Designing a nanobody against a DUF4351 protein

A glycine in a helix leaves an opening that a neighbouring side chain can cover. One such glycine, flanked by methionine, leucine and glutamate, marks the site explored here on a DUF4351 domain-containing protein from Marinospirillum sp. All structures and binding outcomes below come from computation, not measurement.

Target sequence: MAAVTHESVKKVRGYIRELSADEEARRLAFVRERALRDEASQLRYAREQGLKQGEVKGEAKLLSMQIKMKFGEVSQDVVERLNQASAEQLEDWGMKILTAGTLEDLLA

Starting nanobody, 113 residues: DVQLVESGGGLVQPGGSLRLSCAASESIAGFGLMAWYRQGPGEQRELVAVINVGGRTSYADSVKGRFTISRDNAKNMVYLLMSNLRPEDTAVYYCNRIFRGPWGQGTQVTVSS

The predicted pose of the binder on its target:
Amino acid sequence: MAAVTHESVKKVRGYIRELSADEEARRLAFVRERALRDEASQLRYAREQGLKQGEVKGEAKLLSMQIKMKFGEVSQDVVERLNQASAEQLEDWGMKILTAGTLEDLLA
Amino acid sequence: DVQLVESGGGLVQPGGSLRLSCAASESIAGFGLMAWYRQGPGEQRELVAVINVGGRTSYADSVKGRFTISRDNAKNMVYLLMSNLRPEDTAVYYCNRIFRGPWGQGTQVTVSS
């Protein structure tokens, strides 16, 4: 039976830290700032709220990029709709994005 | 805190097959949609396949009929079985929750004669 080694865990952790895409750099900076203040009890609440907000913004941004790749430009009201979507709505759109024929079909 | 590690890539001839694996550090049963993405040189990362917790799938037109996404919630694994590979499938492949980061290192697939 093969054992998980310390080097395997360390390697995976190192890979995560080397990510540098624009979207990922923004997420990492957000997370890093919050982690540096982990010991302050009153700041833990603010960090948790900011991480949740960052996840939603990141999800909406990635979905917007996929929509632009498939259908072209998106209007400001579509962008706002994406930014206000719940996690469940974003998942529903994720199941549809690859098969939807039009933006209207995706967002219906 | 979730770590996703892709593996299984390599150099393969056109028409060949590969199975990519994605190992998660936490249970994926609660993640909802899992997805595979790919990014060719100088291109944006594009969505290739998605699978929901119940096993229902969706695919980009460019890979439909050739690629199969699957998940094993008990093993915290997501897979991408790629068959009849073409040179245009050459890319770094990434696994993640749909529309989420951060991203792992990915796994390189190179299709060349």

Numbering runs sequentially along each chain, with no antibody scheme. At the start, the binder's L33 in CDR1 and I98 and F99 in CDR3 gather around that glycine, target G94. Binder R100 forms salt bridges with target E55 and E59, while the framework backbone at R45 and L47 hydrogen-bonds to target Q66. Every replacement is in the binder, and each design is compared with the incumbent, the best design so far.

What does F31Y + L33R do in CDR1?

Result: The pair is predicted to impair binding and is dropped. Binder F31 has no steady target contact, but L33 packs against target E91, G94 and M95. The new design has no reliable pose. A long, charged arginine may suit the leucine's snug position poorly, though the tyrosine could also contribute.

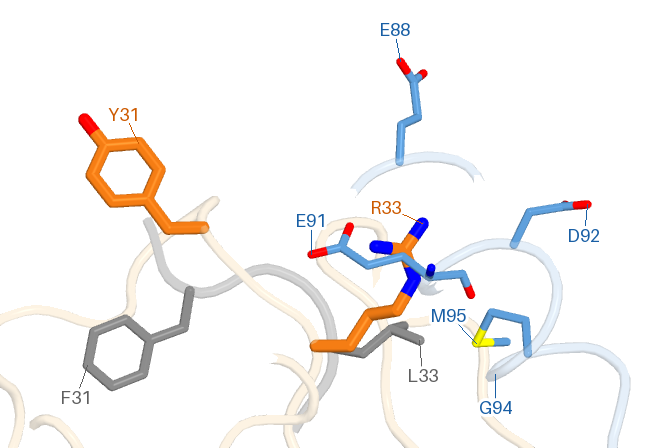
L33R and F31Y overlaid on the earlier pose near target E91, G94 and M95, with old side chains gray, new ones orange and target residues blue. Here and below, any dashes link polar atoms that lie close in one sampled model; some don't hold up in repeat predictions, and the text doesn't count them.

How does S58V + F99D fare?

Result: These replacements are predicted to impair binding, so the incumbent stays. Binder S58 in CDR2 grazes target M95, L98 and T99, and F99 rests against target E59, L62, L63 and G94. No dependable pose emerges afterwards. Aspartate would put negative charge beside a glutamate and two leucines, a plausible cost that cannot be separated from the valine's effect.

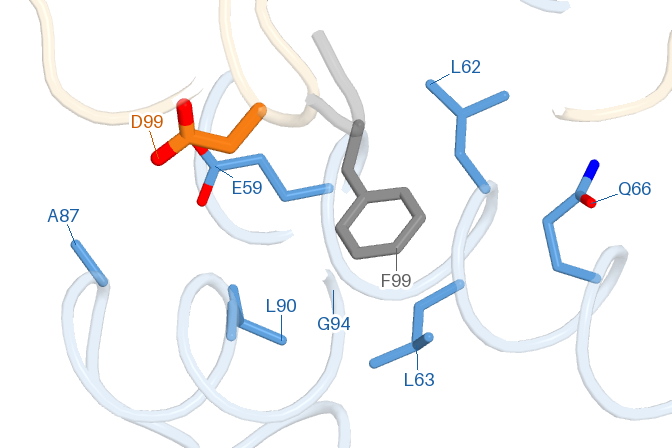
F99D overlaid on the earlier pose near target E59, L62, L63 and G94.

What happens with Y59L in CDR2?

Result: Predicted binding is essentially unchanged, and the tyrosine stays. Both side chains only brush target L98, which suggests that this position supplies little direct contact.

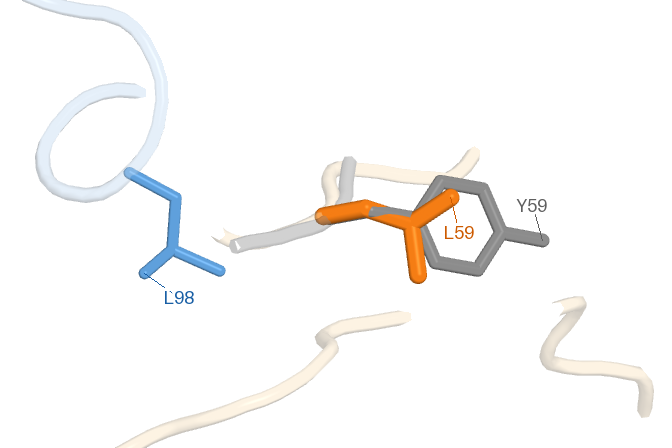
Y59L beside target L98.

What follows from G32L + L33F?

Result: The design is predicted to impair binding and is set aside. Binder G32 lightly touches target E91, next to L33 on target G94 and M95. With both enlarged, the binder cannot be placed confidently. The added bulk may crowd CDR1 against the helix, but either replacement could be responsible.

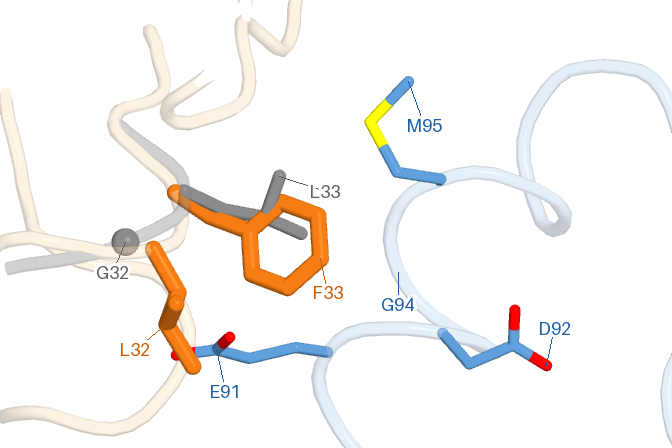
L33F and G32L overlaid on the earlier pose near target E91, G94 and M95.

What does S58Y do on its own?

Result: Tyrosine here is predicted to impair binding, and serine remains. The light contacts with target M95, L98 and T99 give way to an uncertain pose. Since nothing else is replaced, a reasonable inference is that the space is too tight for an aromatic ring.

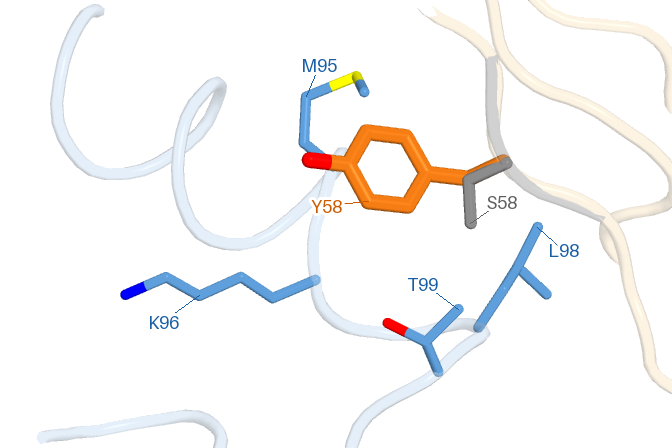
S58Y overlaid on the earlier pose near target M95, L98 and T99.

How does L33R + Y59E compare?

Result: This combination is predicted to impair binding and is not kept. It replaces the leucine on target G94 and M95 and the tyrosine near target L98 with charged residues, leaving no convincing pose. Arginine at 33 recurs in an unfavorable design, although again with a companion.

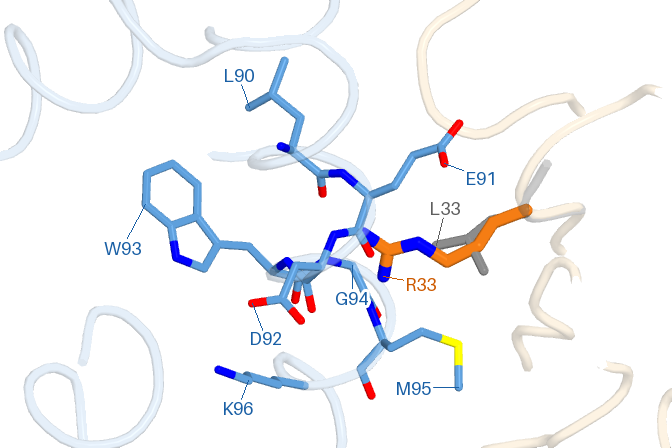
L33R overlaid on the earlier pose near target E91, G94 and M95.

What comes of G32N + I98F?

Result: Together they are predicted to improve binding, and this design becomes the incumbent. Binder N32 skims target E91 as the glycine did, and F98 covers target G94 as the isoleucine did. A flat ring may lie well over a residue with no side chain, and asparagine offers a polar group to the glutamate. The similar contacts do not reveal which matters.

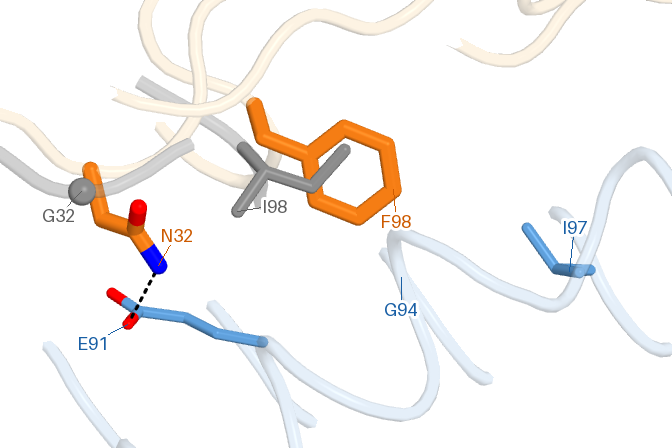
I98F and G32N near target E91, G94 and I97.

What is the effect of N32G + F98Y?

Result: The pair is predicted to impair binding severely, so N32 and F98 stay. The binder loses its asparagine by target E91, gains a hydroxyl on the ring over target G94, and no longer has a reliable pose. Glycine at 32 did allow a pose in the starting design, so suspicion falls on the hydroxyl, which may be awkward to bury.

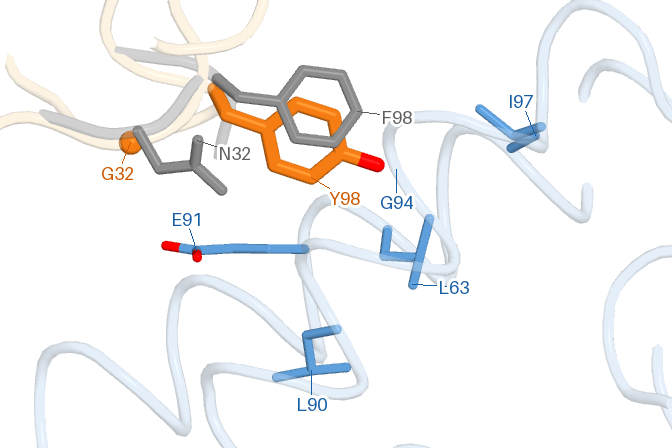
F98Y and N32G overlaid on the earlier pose near target L63, E91, G94 and I97.

What does V53A do in CDR2?

Result: It is predicted to improve binding and joins the incumbent. Neither valine nor alanine makes steady contact with the target. Elsewhere, binder Y37 now packs on target L62, while F99 leaves target L63 and R100 loses its packing and salt bridge with target E59. These mixed changes do not explain the gain.

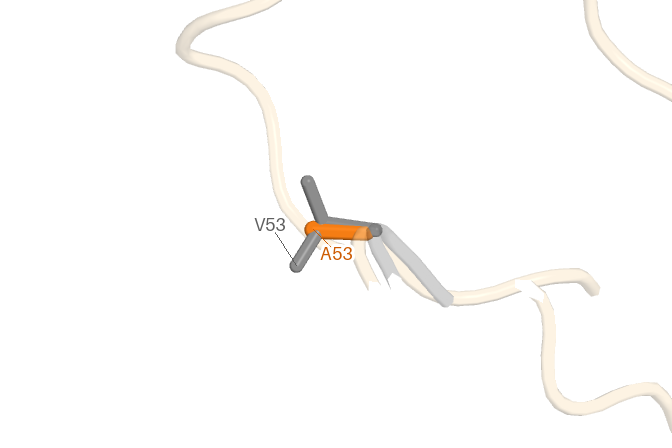
V53A, with no target residue close enough to draw.

And N32G by itself?

Result: The reversion is predicted to impair binding, and asparagine is retained. In the current incumbent, binder N32 packs against target E91 and hydrogen-bonds to it, whereas glycine hardly reaches it. Binder F98 gains contact with target E59, and Q44 loses target M69. The asparagine's amide probably earns its place by donating a hydrogen bond to the carboxylate.

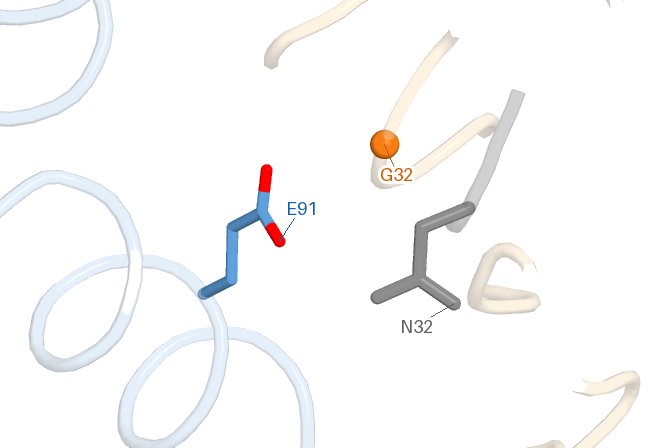
N32G beside target E91.

How does I51L + F99G fare?

Result: This pair is predicted to improve binding and is carried forward. Binder L51 in CDR2 just reaches target M95, where isoleucine had no steady contact. F99 had come to rest on target E59 and E91, while G99 only skims target E55, G58, E59 and L62.

Binder R100 regains its packing and salt bridge with target E59, and Y37 hydrogen-bonds to target Q66. Hydrogen bonds are lost from the R45 and L47 backbones to target Q66, and from S58 to the backbone of target M95. Removing the ring may let CDR3 settle among the glutamates, though L51 may share the credit.

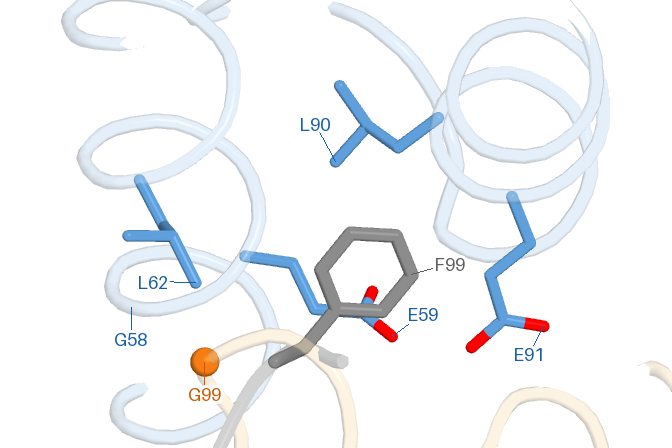
F99G near target G58, E59, L62 and E91.

What happens with L33D + R100G?

Result: The design is predicted to impair binding greatly and is discarded. In the incumbent, L33 packs on target E91, G94 and M95, and R100 forms salt bridges with target E55, E59 and E91. No trustworthy pose remains. Removing a positive charge and adding a negative one probably both work against this acidic surface.

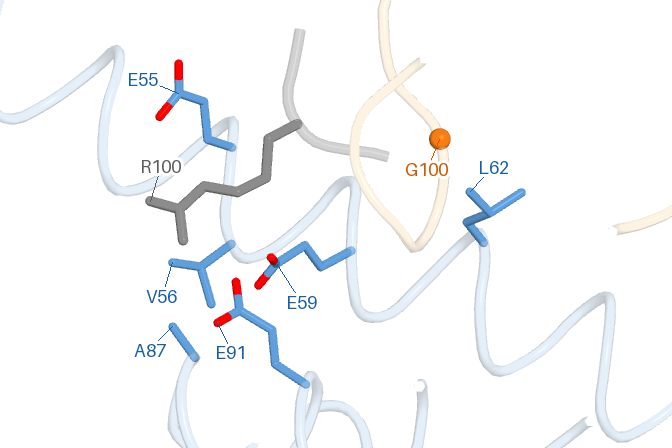
R100G overlaid on the earlier pose near target E55, E59 and E91.

What does Y59F change?

Result: Removing the hydroxyl is predicted to impair binding, so tyrosine stays. The faint contact with target L98 persists, but binder Y37 loses its hydrogen bond to target Q66 and L47 stops packing on that residue. Leucine was neutral here in an earlier incumbent, so a simple need for the hydroxyl is doubtful. The local contacts offer no explanation.

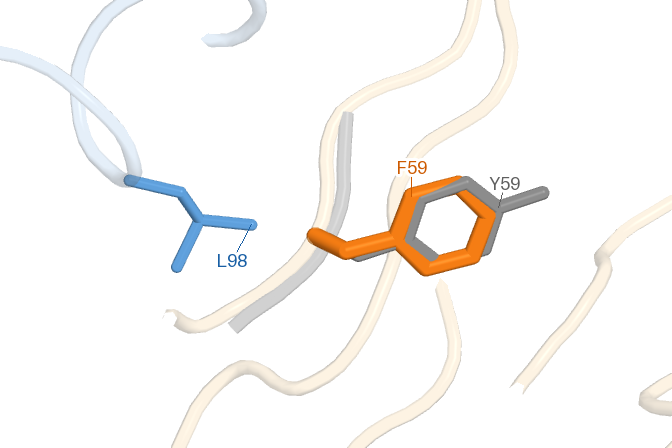
Y59F beside target L98.

What does L33T do alone?

Result: Threonine is predicted to impair binding sharply, and leucine is kept. Packing on target E91, G94 and M95 shrinks to a slight touch on E91. Binder Y37 loses its hydrogen bond to target Q66 and R100 its salt bridge with target E55, although the L47 backbone bonds to Q66 again. The shorter, more polar side chain apparently cannot fill the leucine's space.

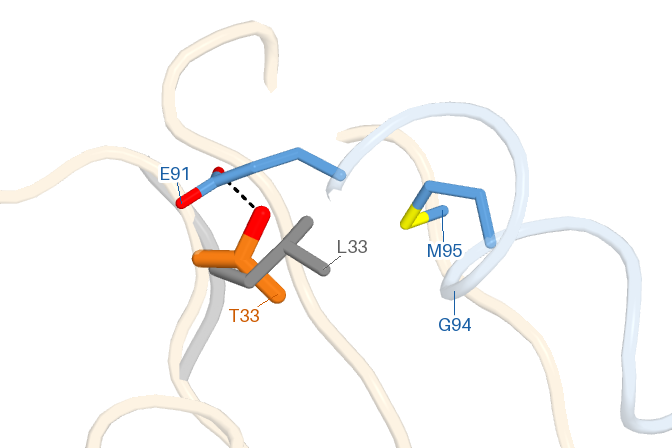
L33T near target E91, G94 and M95.

What follows from G30S + G99F?

Result: The two are predicted to impair binding by a wide margin, and both glycines remain. Position 30 in CDR1 has no steady target contact either way. The restored F99 packs on target E55 and E59, and the hydrogen bond to target Q66 passes from binder Y37 to the L47 backbone. More packing is not always better: a nonpolar ring may sit poorly between carboxylates, though serine could also alter CDR1.

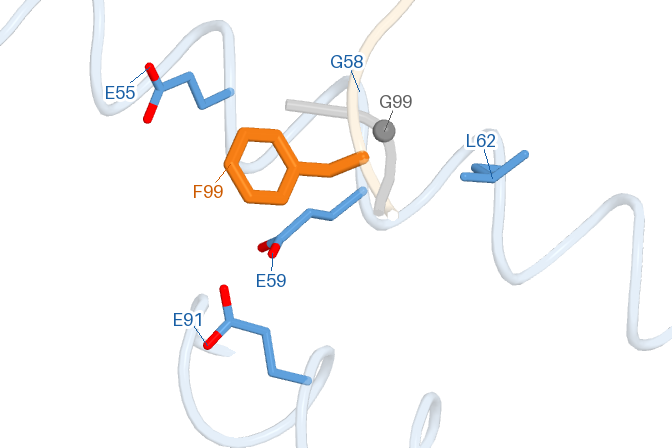
G99F near target E55, G58, E59, L62 and E91.

How does S58T compare?

Result: Predicted binding stays about level, and the incumbent keeps serine. Threonine packs on target M95 and T99 and hydrogen-bonds to the M95 backbone, where serine makes only glancing contact. There seems to be room for an extra methyl group, but the closer contacts bring no clear gain.

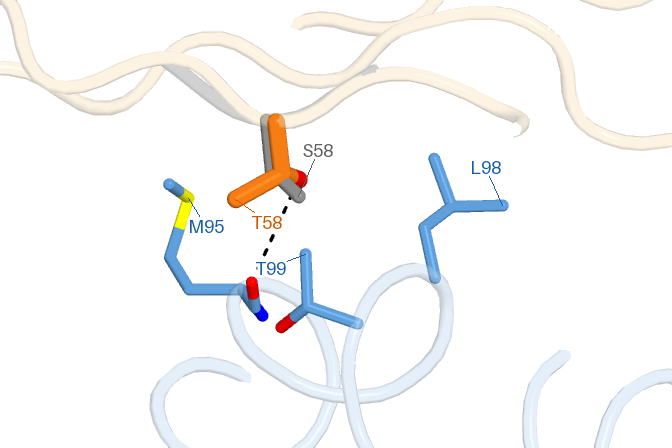
S58T near target M95, L98 and T99.

What comes of L33M + R100G?

Result: This design is predicted to impair binding strongly and is not adopted. Methionine preserves the packing on target E91, G94 and M95, but G100 forms none of the arginine's salt bridges and merely brushes target G58 and L62. The pose shifts: binder S58 engages target M95, while N32 loses its hydrogen bond to target E91 and Y37 leaves target L62. The missing arginine is the likelier cause, though it is never replaced alone.

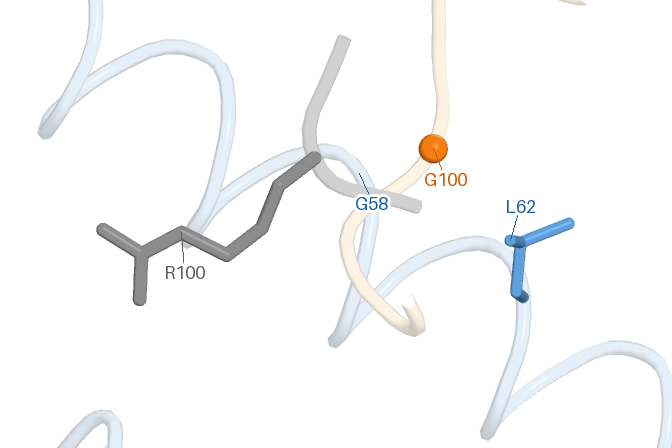
R100G near target G58 and L62, with the old binder overlaid on the new pose.

The best design overall carries G32N + I51L + V53A + I98F + F99G. It is predicted to bind far better than the starting nanobody, with moderate confidence in the modelled interface.

Final sequence: DVQLVESGGGLVQPGGSLRLSCAASESIAGFNLMAWYRQGPGEQRELVAVLNAGGRTSYADSVKGRFTISRDNAKNMVYLLMSNLRPEDTAVYYCNRFGRGPWGQGTQVTVSS

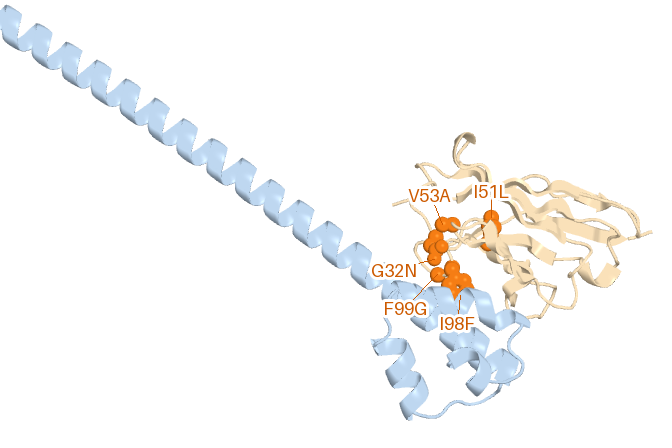
The final complex, with the target pale blue, the binder pale orange and side chains that differ from the start as orange spheres.

Against this target, the predictions favor nonpolar cover over the helix carrying G94 and M95. Leucine at binder position 33 has the clearest support, with phenylalanine at 98 beside it and V50 and N52 also on target M95. For target E55, E59 and E91, they favor positive charge and hydrogen-bond donors: arginine at 100, R97 towards E55 and asparagine at 32 towards E91. Glycine at 99 and leucine at 51 are favored as a pair, and alanine at 53 for reasons that remain unclear. The framework completes the modelled interface, with Y37 on target L62 and Q66, L47 on target Q66 and L98, Q44 on target M69 and W103 on target L62.

The predictions argue against threonine at binder position 33, a bulky ring at 58, phenylalanine at 59 and glycine at 32. More tentatively, because these come from paired replacements, they discourage charge at 33, tyrosine at 98, aspartate or phenylalanine at 99, and losing the arginine at 100.